# A nanobody against a Novosphingobium antibiotic biosynthesis monooxygenase

The nanobody covers a surface of this enzyme where helices meet β-strands, mixing hydrophobic side chains with charged ones, notably arginines. All structures and outcomes here are model predictions, untested by experiment.

Target sequence: MLLVIGHLRFPAGARAGVLAALAEITRETRAEPGCLFYDFAEDVLEPDCFRVSEGWRDAEALRGHWASAHMDRFRAAREALGMSERVVTLYETAGPTEI

Starting nanobody: QVQLQESGGGLVQAGGSLRLSCAASEHTDSIYFMGWFRQAPGKEREFVAAIGWKKGKKYYADSVKGRFTISRDNAKRTQYLQMSSLKPEDTAVYYCAALAKGQSGSYYDYSDYWGQGTQVTVSS

In silico complex, binder last:
């Protein structure tokens, strides 16, 4: 299982467009066969920061997402919306453990 | 910071072959995938092929399966796309792409990296 955790930042004036783009990529990505979860959330203290959490079954699932048309449209949308920062970390994990 | 440099594009007649190359500018043991996307005029950019860097698993778009072969040379940080049986519909700008760790602070930051593109033109 692969875990992707991070955040994106955008200019303050772009918020409405950002929310629309995030909703679109979220809907399409959650429909991918190897997507375990795919979530964006606004940071409660930083209004221009959008946190992302992703779960992928394996490297082939992540490759499918990386190569997808909807991800490529999202790359263009991020650029057009003026994304100023993207920090995400990829973790190779054994999967979830009950706690 | 990973930088990607493509070469090998050009003009070729239908049925011909070309070999594209893409070199990464520095060592990174965090290359996850390298591959190729293409964009024809008036079309969205589309996936062509990819190779998993450590295990070498190869992936192809259906439109190029059986005609294109991707390979890598890890020591040179270089990937290659051998294109054969080229068709006019293969005409596009071809972009080298990588999913790789960039050089950043105290944790791994995996990002997309893109070359500037190389033109492939297939005449009928």
């Amino acid at each position: 299982m692969l875990l992707v955790i991070g955040h994106l930042r955008f200019p303050a004036g772009a918020r409405a467009g950002v929310l629309a783009a995030l909703a679109e990529i979220t809907r399409e990505t959650r429909a991918e066969p190897g997507c375990l979860f795919y979530d964006f959330a606004e940071d409660v203290l930083e209004p221009d920061c959008f946190r992302v959490s992703e779960g992928w079954r394996d490297a082939e699932a992540l490759r499918g997402h990386w190569a997808s048309a909807h991800m490529d449209r999202f790359r263009a949308a991020r650029e057009a919306l003026g994304m100023s920062e993207r920090v995400v970390t990829l973790y190779e994990t054994a999967g979830p453990t009950e706690i | 910071q990973v930088q990607l440099q493509e070469s090998g594009g050009g003009l070729v007649q239908a049925g011909g072959s070309l070999r594209l190359s893409c070199a990464a500018s520095e060592h990174t043991d965090s290359i996850y995938f390298m591959g190729w996307f293409r964009q024809a005029p008036g079309k969205e950019r589309e996936f062509v092929a990819a190779i998993g860097w450590k295990k070498g698993k190869k992936y192809y778009a259906d439109s190029v399966k059986g005609r294109f072969t991707i390979s890598r040379d890890n020591a040179k940080r270089t990937q290659y796309l051998q294109m054969s049986s080229l068709k006019p519909e293969d005409t596009a700008v071809y972009y080298c792409a990588a999913l790789a760790k960039g050089q950043s602070g105290s944790y791994y930051d995996y990002s997309d990296y893109w070359g500037q593109g190389t033109q492939v033109t297939v005449s009928s």

Residues are numbered sequentially along each chain, with no antibody numbering scheme. Every change is in the nanobody, and each variant is built from and compared with the best design so far.

## 1. Position 50

Changing A to K at position 50 gives a far poorer predicted binder. In CDR2, A50 lightly brushes the target's R63 and W66, and with lysine the model cannot place the nanobody reliably. A long, positive side chain probably fits badly so close to an arginine.

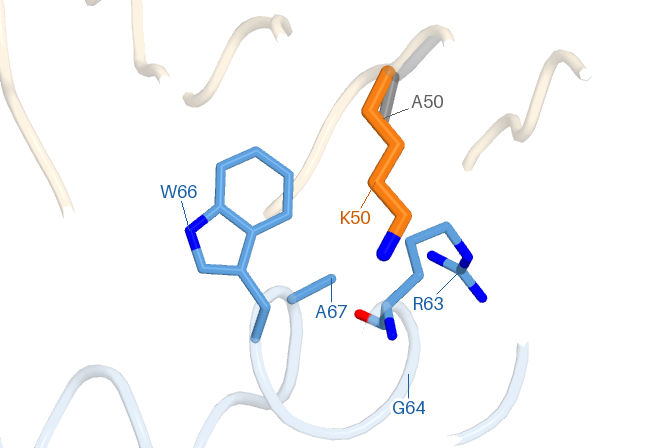
A to K at position 50, laid onto the earlier pose near target R63 and W66, with the old side chain gray, the new one orange and target residues blue. The close-ups each come from a single predicted structure, whose polar contacts are dashed; the text counts only contacts that most of the models share.

## 2. Position 32

With Y to K at position 32, the variant scores far below the starting design. Y32, in CDR1, rests against the target's L2, A59 and L90, while the lysine variant has no dependable pose. These nonpolar neighbours are likely poor company for a charge.

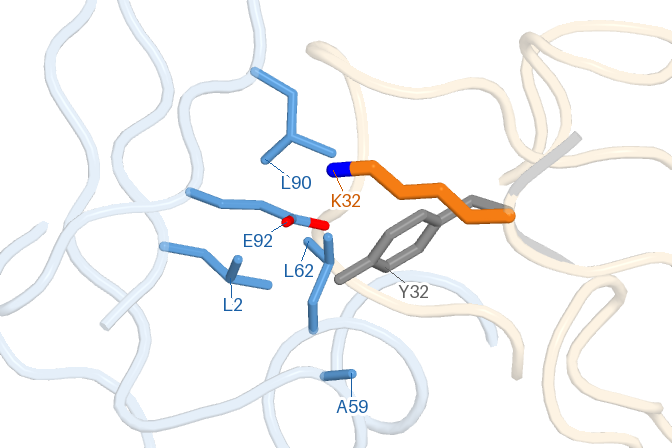
Y to K at position 32, laid onto the earlier pose near target L2, A59 and L90.

## 3. Position 107

The change Y to G at position 107 is predicted to bind better. Neither residue keeps a steady contact with the target, so contacts do not explain the gain, though glycine may let CDR3 bend more easily. G107 is carried forward.

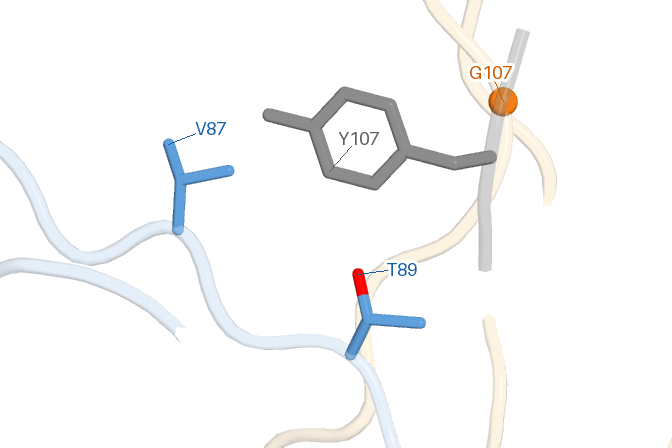
Y to G at position 107, with target V87 and T89.

## 4. Position 33

A variant with F to D at position 33 is predicted to bind far worse. The CDR1 ring of F33 lies against the target's A59, R63 and W66. Aspartate could in principle pair with that arginine, but no reliable pose emerges, suggesting that nonpolar bulk matters more here.

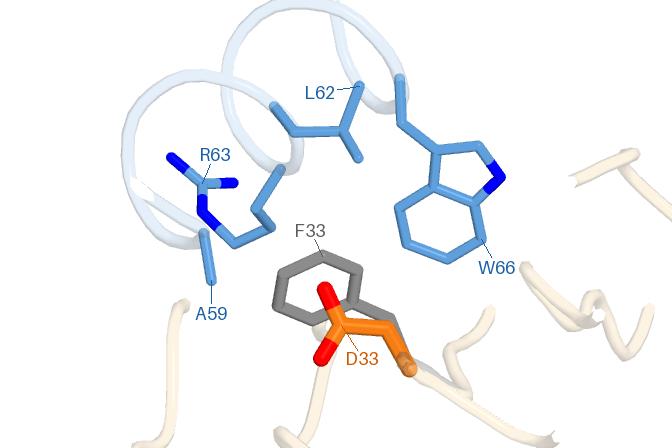
F to D at position 33, laid onto the earlier pose near target A59, R63 and W66.

## 5. Positions 33 and 108

Combining F to R at position 33 with Y to N at position 108 scores far below the best design so far. The binding arrangement becomes uncertain. Y108, in CDR3, only grazes the target's V88 and T89, so the likelier cause is trading F33's ring for a positive charge beside target R63, although neither change is isolated.

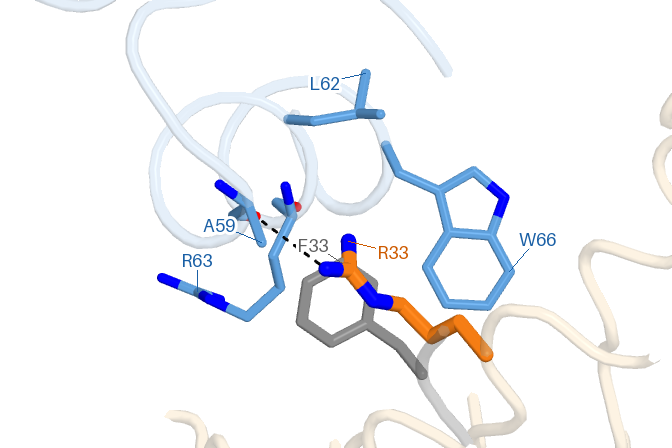
F to R at position 33, with target A59, L62, R63 and W66.

## 6. Position 32

Y to S at position 32 makes a much poorer predicted binder. Tyrosine now leans on the target's L90, whereas serine holds no steady contact, probably being too small and polar. Elsewhere, the nanobody's D112 loses its salt bridge to target R78, and its R45 comes near the like-charged target R75.

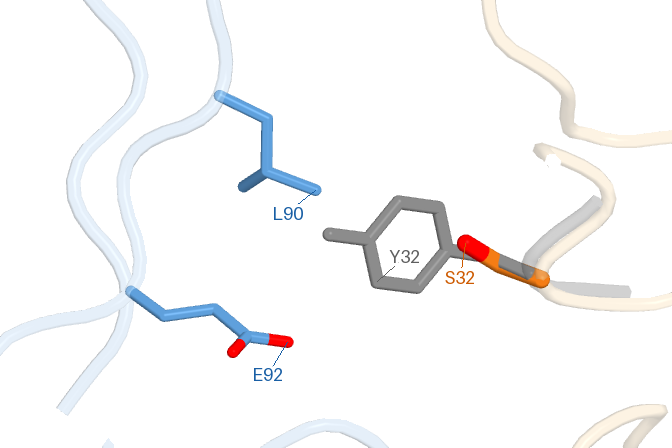
Y to S at position 32, with target L90 and E92.

## 7. Positions 33 and 97

Together, F to L at position 33 and A to S at position 97 are predicted to bind much worse. L33 still meets the target's R63 and W66 but misses A59. In CDR3, S97 touches target W66 as alanine does, while the nanobody's L99 loses that contact. Looser, more polar packing around the tryptophan may be responsible.

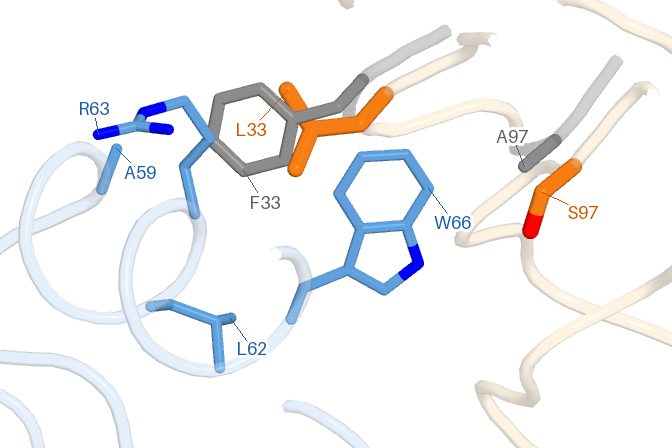
F to L at position 33 and A to S at position 97, with target A59, R63 and W66.

## 8. Positions 108 and 111

With Y to W at position 108 and S to N at position 111, the variant scores about level with the best design so far. W108 skims the target's V88, where tyrosine skims V88 and T89, and N111 preserves serine's hydrogen bond to target R86. The interface changes little, and neither change is kept.

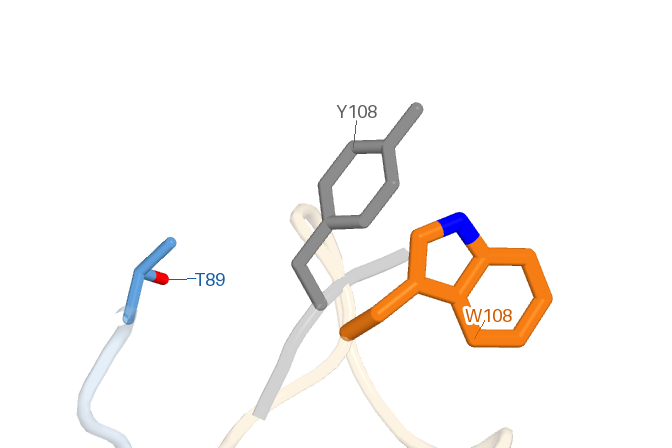
Y to W at position 108, with target T89.

## 9. Positions 59, 109 and 112

Y to L at position 59, D to S at position 109 and D to Y at position 112 yield a poorer predicted binder. The pose shifts. In CDR2, position 59 leaves the target's E60 and R63 for A67, while CDR3's position 109 moves from the edge of target V88 onto T89.

Y112 lies against the target's W66, R86 and V88, giving up aspartate's hydrogen bond to W66 and salt bridges to R75 and R78. The nanobody's E44 also loses its bridge to target R73. The new packing apparently fails to replace these charge pairs.

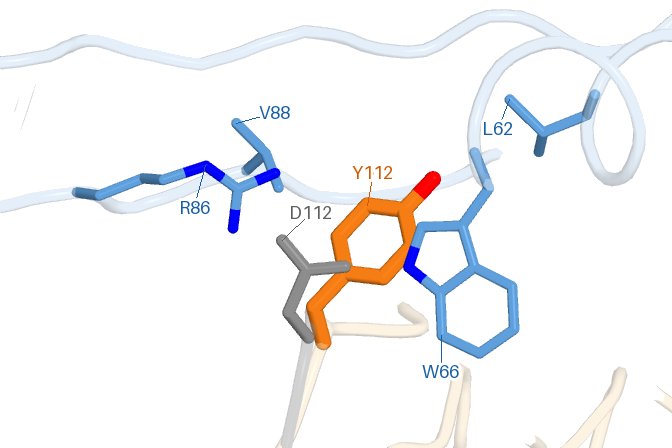
D to Y at position 112, with the old binder laid onto the new pose near target W66, R86 and V88.

## 10. Positions 33 and 99

The pairing of F to H at position 33 and L to T at position 99 scores far lower, and the model settles on no clear pose. L99 normally nestles against the target's L62 and W66, and F33 also contacts W66. Both replacements are smaller and more polar, which plausibly weakens this hydrophobic cluster.

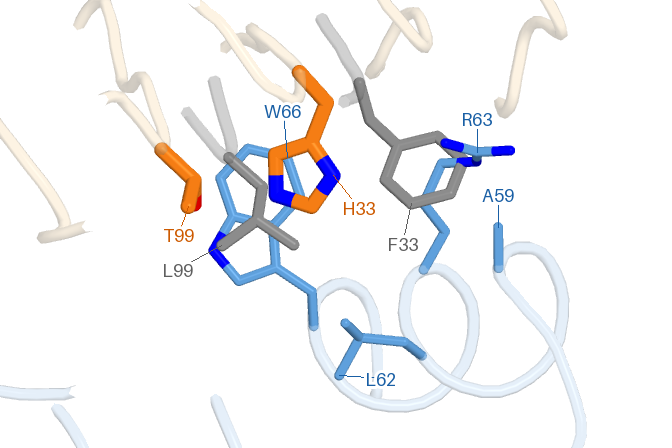
F to H at position 33 and L to T at position 99, with target L62, R63 and W66.

## 11. Positions 98 and 108

A to P at position 98 plus Y to V at position 108 is predicted to bind far worse, with no trustworthy placement. Both original residues make only glancing contacts, A98 with the target's W66 and Y108 with its V88 and T89. Proline restricts the backbone and may distort CDR3, but valine could also contribute.

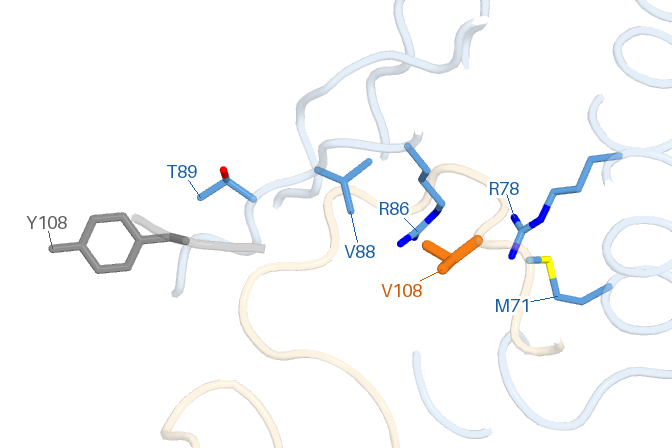
Y to V at position 108, laid onto the earlier pose near target V88 and T89.

## 12. Position 33

On its own, F to H at position 33 scores well below the best design so far, by a large margin. Histidine retains contact with the target's R63 and W66 but loses A59, as leucine does in variant 7. A ring alone seems insufficient: the site appears to need phenylalanine's size and nonpolar character together.

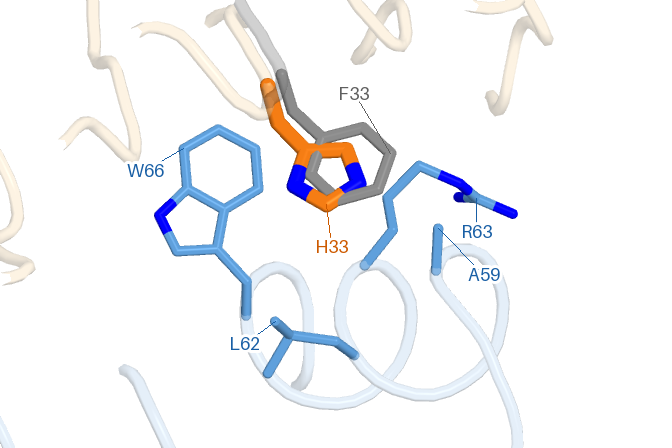
F to H at position 33, with target A59, L62, R63 and W66.

## 13. Positions 32, 50 and 108

The variant carrying Y to W at position 32, A to L at position 50 and Y to V at position 108 is a far poorer predicted binder. W32 stays on the target's L90, L50 presses more closely than alanine on its R63 and W66, and V108 brushes its T89 and L90. However, the nanobody's F33 loses target A59, and its F37 trades target A67 for D72. Added bulk at 32 or 50 may displace existing contacts.

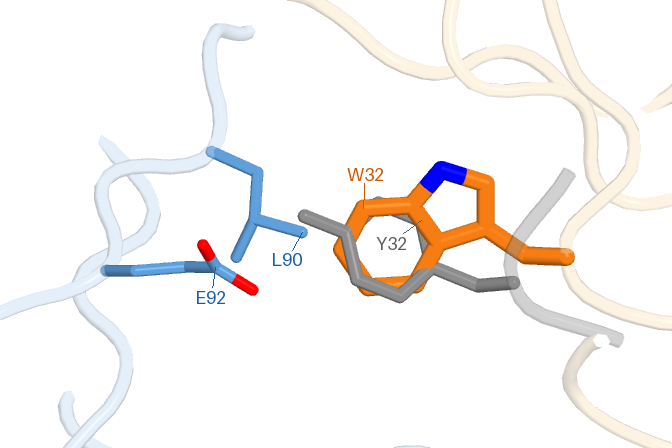
Y to W at position 32, with target L90 and E92.

## 14. Positions 32 and 110

Making Y to S at position 32 alongside Y to K at position 110 gives a variant predicted to bind worse. Y110, in CDR3, hydrogen-bonds through backbone to the target's R86 and V88 and covers L90. K110 merely grazes R86, and S32 scarcely reaches L90, so the hold on this strand loosens. The contacts do not explain why the drop is smaller than with S32 alone.

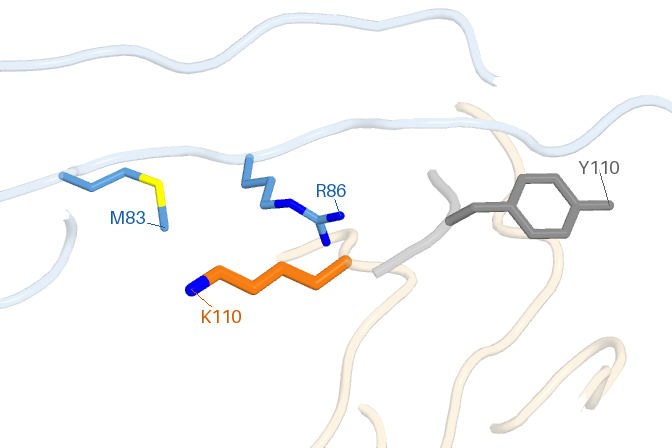
Y to K at position 110, with the old binder laid onto the new pose near target M83 and R86.

## 15. Position 59

Y to D at position 59 leaves predicted binding about the same. Tyrosine's packing against the target's E60 and R63 gives way to a salt bridge with R63, and the nanobody's F37 moves from target A67 to D72. The charge pair seems to offset the lost ring, and Y59 stays.

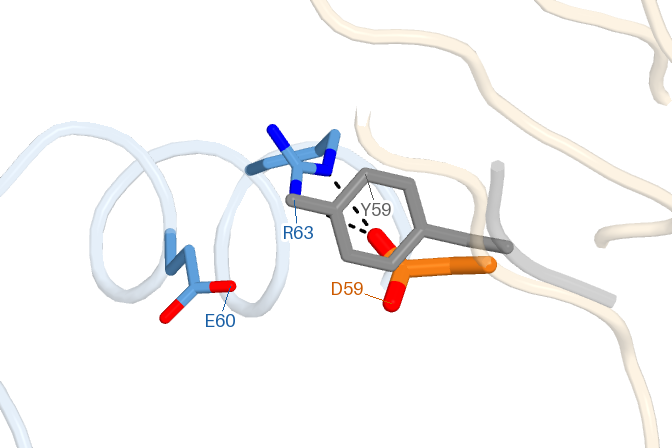
Y to D at position 59, with target E60 and R63.

## 16. Positions 32 and 99

Y to L at position 32 with L to F at position 99 produces a better predicted binder. L32 lightly touches the target's L62 and L90, where tyrosine sits on L90. F99 keeps leucine's contact with target W66 but not L62. Both sites remain hydrophobic, yet the contacts do not show where the gain arises. Both changes are carried forward.

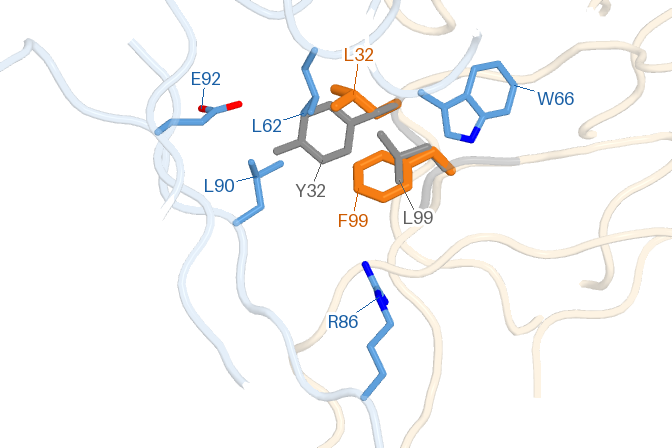
L to F at position 99 and Y to L at position 32, with target L62, W66 and L90.

## 17. Positions 59, 109 and 112

A variant with Y to W at position 59, D to Y at position 109 and D to I at position 112 scores far below the best design so far. No convincing pose is found. Isoleucine cannot reproduce D112's hydrogen bond to target W66 or salt bridge to target R75, a plausible cause. The larger rings might also crowd the target, at E60 and R63 for W59 and along R86 to V88 for Y109.

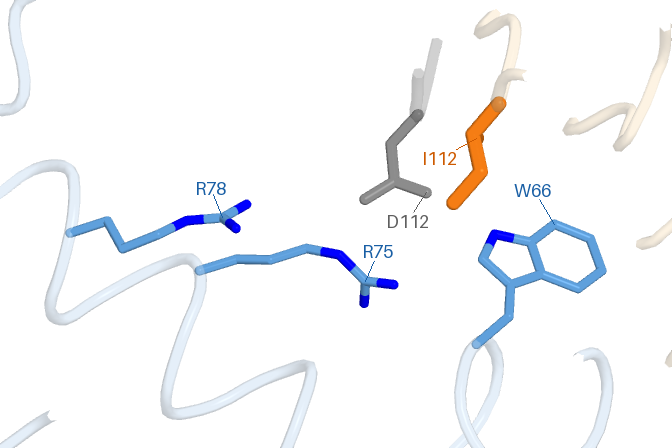
D to I at position 112, with target W66, R75 and R78.

## 18. Positions 109, 110 and 112

D to L at position 109, Y to I at position 110 and D to E at position 112 together score on a par with the best design so far. Position 109 stays peripheral. I110 keeps the backbone pairing with target V88 and contacts V4, V88 and L90, but drops the hydrogen bond to R86. The longer E112 bridges to target R78 as well as R75, while losing the hydrogen bond to W66. Gains and losses appear to cancel, and nothing is kept.

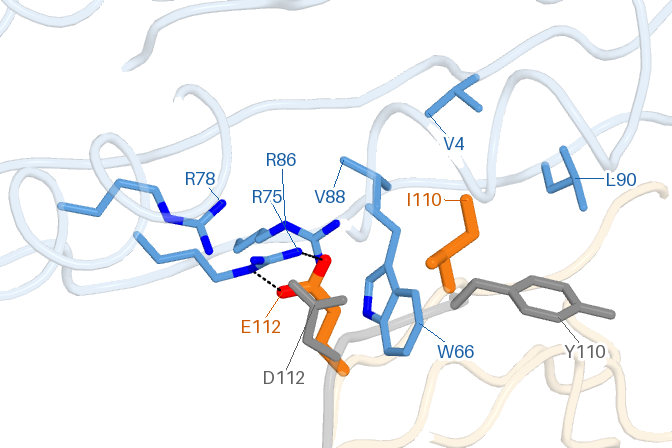
Y to I at position 110 and D to E at position 112, with target V4, R75, R78 and L90.

## 19. Positions 99, 110 and 112

With F to L at position 99, Y to L at position 110 and D to E at position 112, the nanobody is predicted to bind better. The restored L99 regains the target's L62 alongside W66. L110 reaches target V4 while preserving tyrosine's L90 contact and backbone bonds to R86 and V88. E112 rests against target W66 and pairs with R75 and R78.

As in variant 18, the nanobody's Y59 gains a hydrogen bond to target E60, its K101 gains a salt bridge to E92, and its F33 loses L62. Here its Y108 also pairs backbone to backbone with target L90. Fuller strand pairing may explain the improvement, though no single change can be credited. All three are kept.

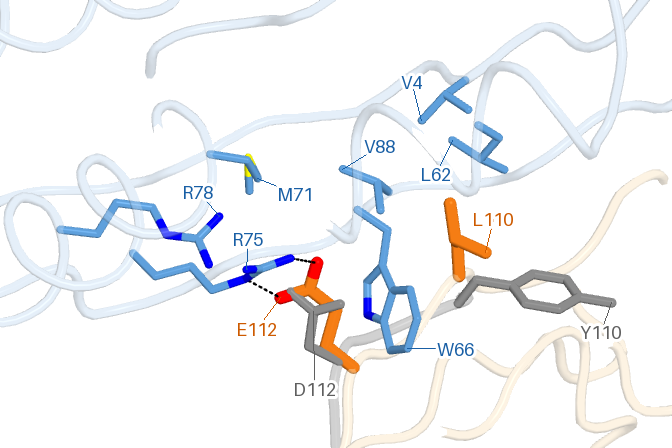
Y to L at position 110 and D to E at position 112, with target V4, R75, R78 and V88.

## The final design

Variant 19 is the best overall, with a confidently modelled interface and far better predicted binding than the start. It differs from the start in L32, G107, L110 and E112.

Final nanobody: QVQLQESGGGLVQAGGSLRLSCAASEHTDSILFMGWFRQAPGKEREFVAAIGWKKGKKYYADSVKGRFTISRDNAKRTQYLQMSSLKPEDTAVYYCAALAKGQSGSGYDLSEYWGQGTQVTVSS

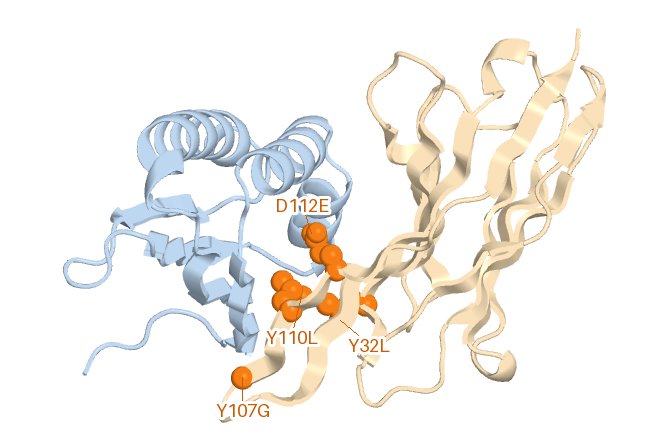
The final complex, with the target pale blue, the nanobody pale orange and the changed side chains as orange spheres.

## What this target wants from a binder

The predictions favor hydrophobic packing around the target's W66, supplied by the nanobody's F33, F37, A97 and L99. Position 33 appears to need phenylalanine, while 99 accommodates leucine or phenylalanine. On the target's strands, they favor CDR3 backbone bonds to R86, V88 and L90, with leucine at 110 against V4 and L90. Leucine or tyrosine suits position 32, and glycine suits 107.

Around this core, the favored designs match charges: an acid at 112 faces target R75 and R78, while the nanobody's E44, R45, K57 and K101 pair with target R73, D72, E60 and E92, respectively.

The predictions argue against lysine or serine at 32, lysine at 50 and every replacement tried at 33. Although seen only in combinations, bulk at 50, proline at 98, lysine at 110 and loss of the acid at 112 also look best avoided.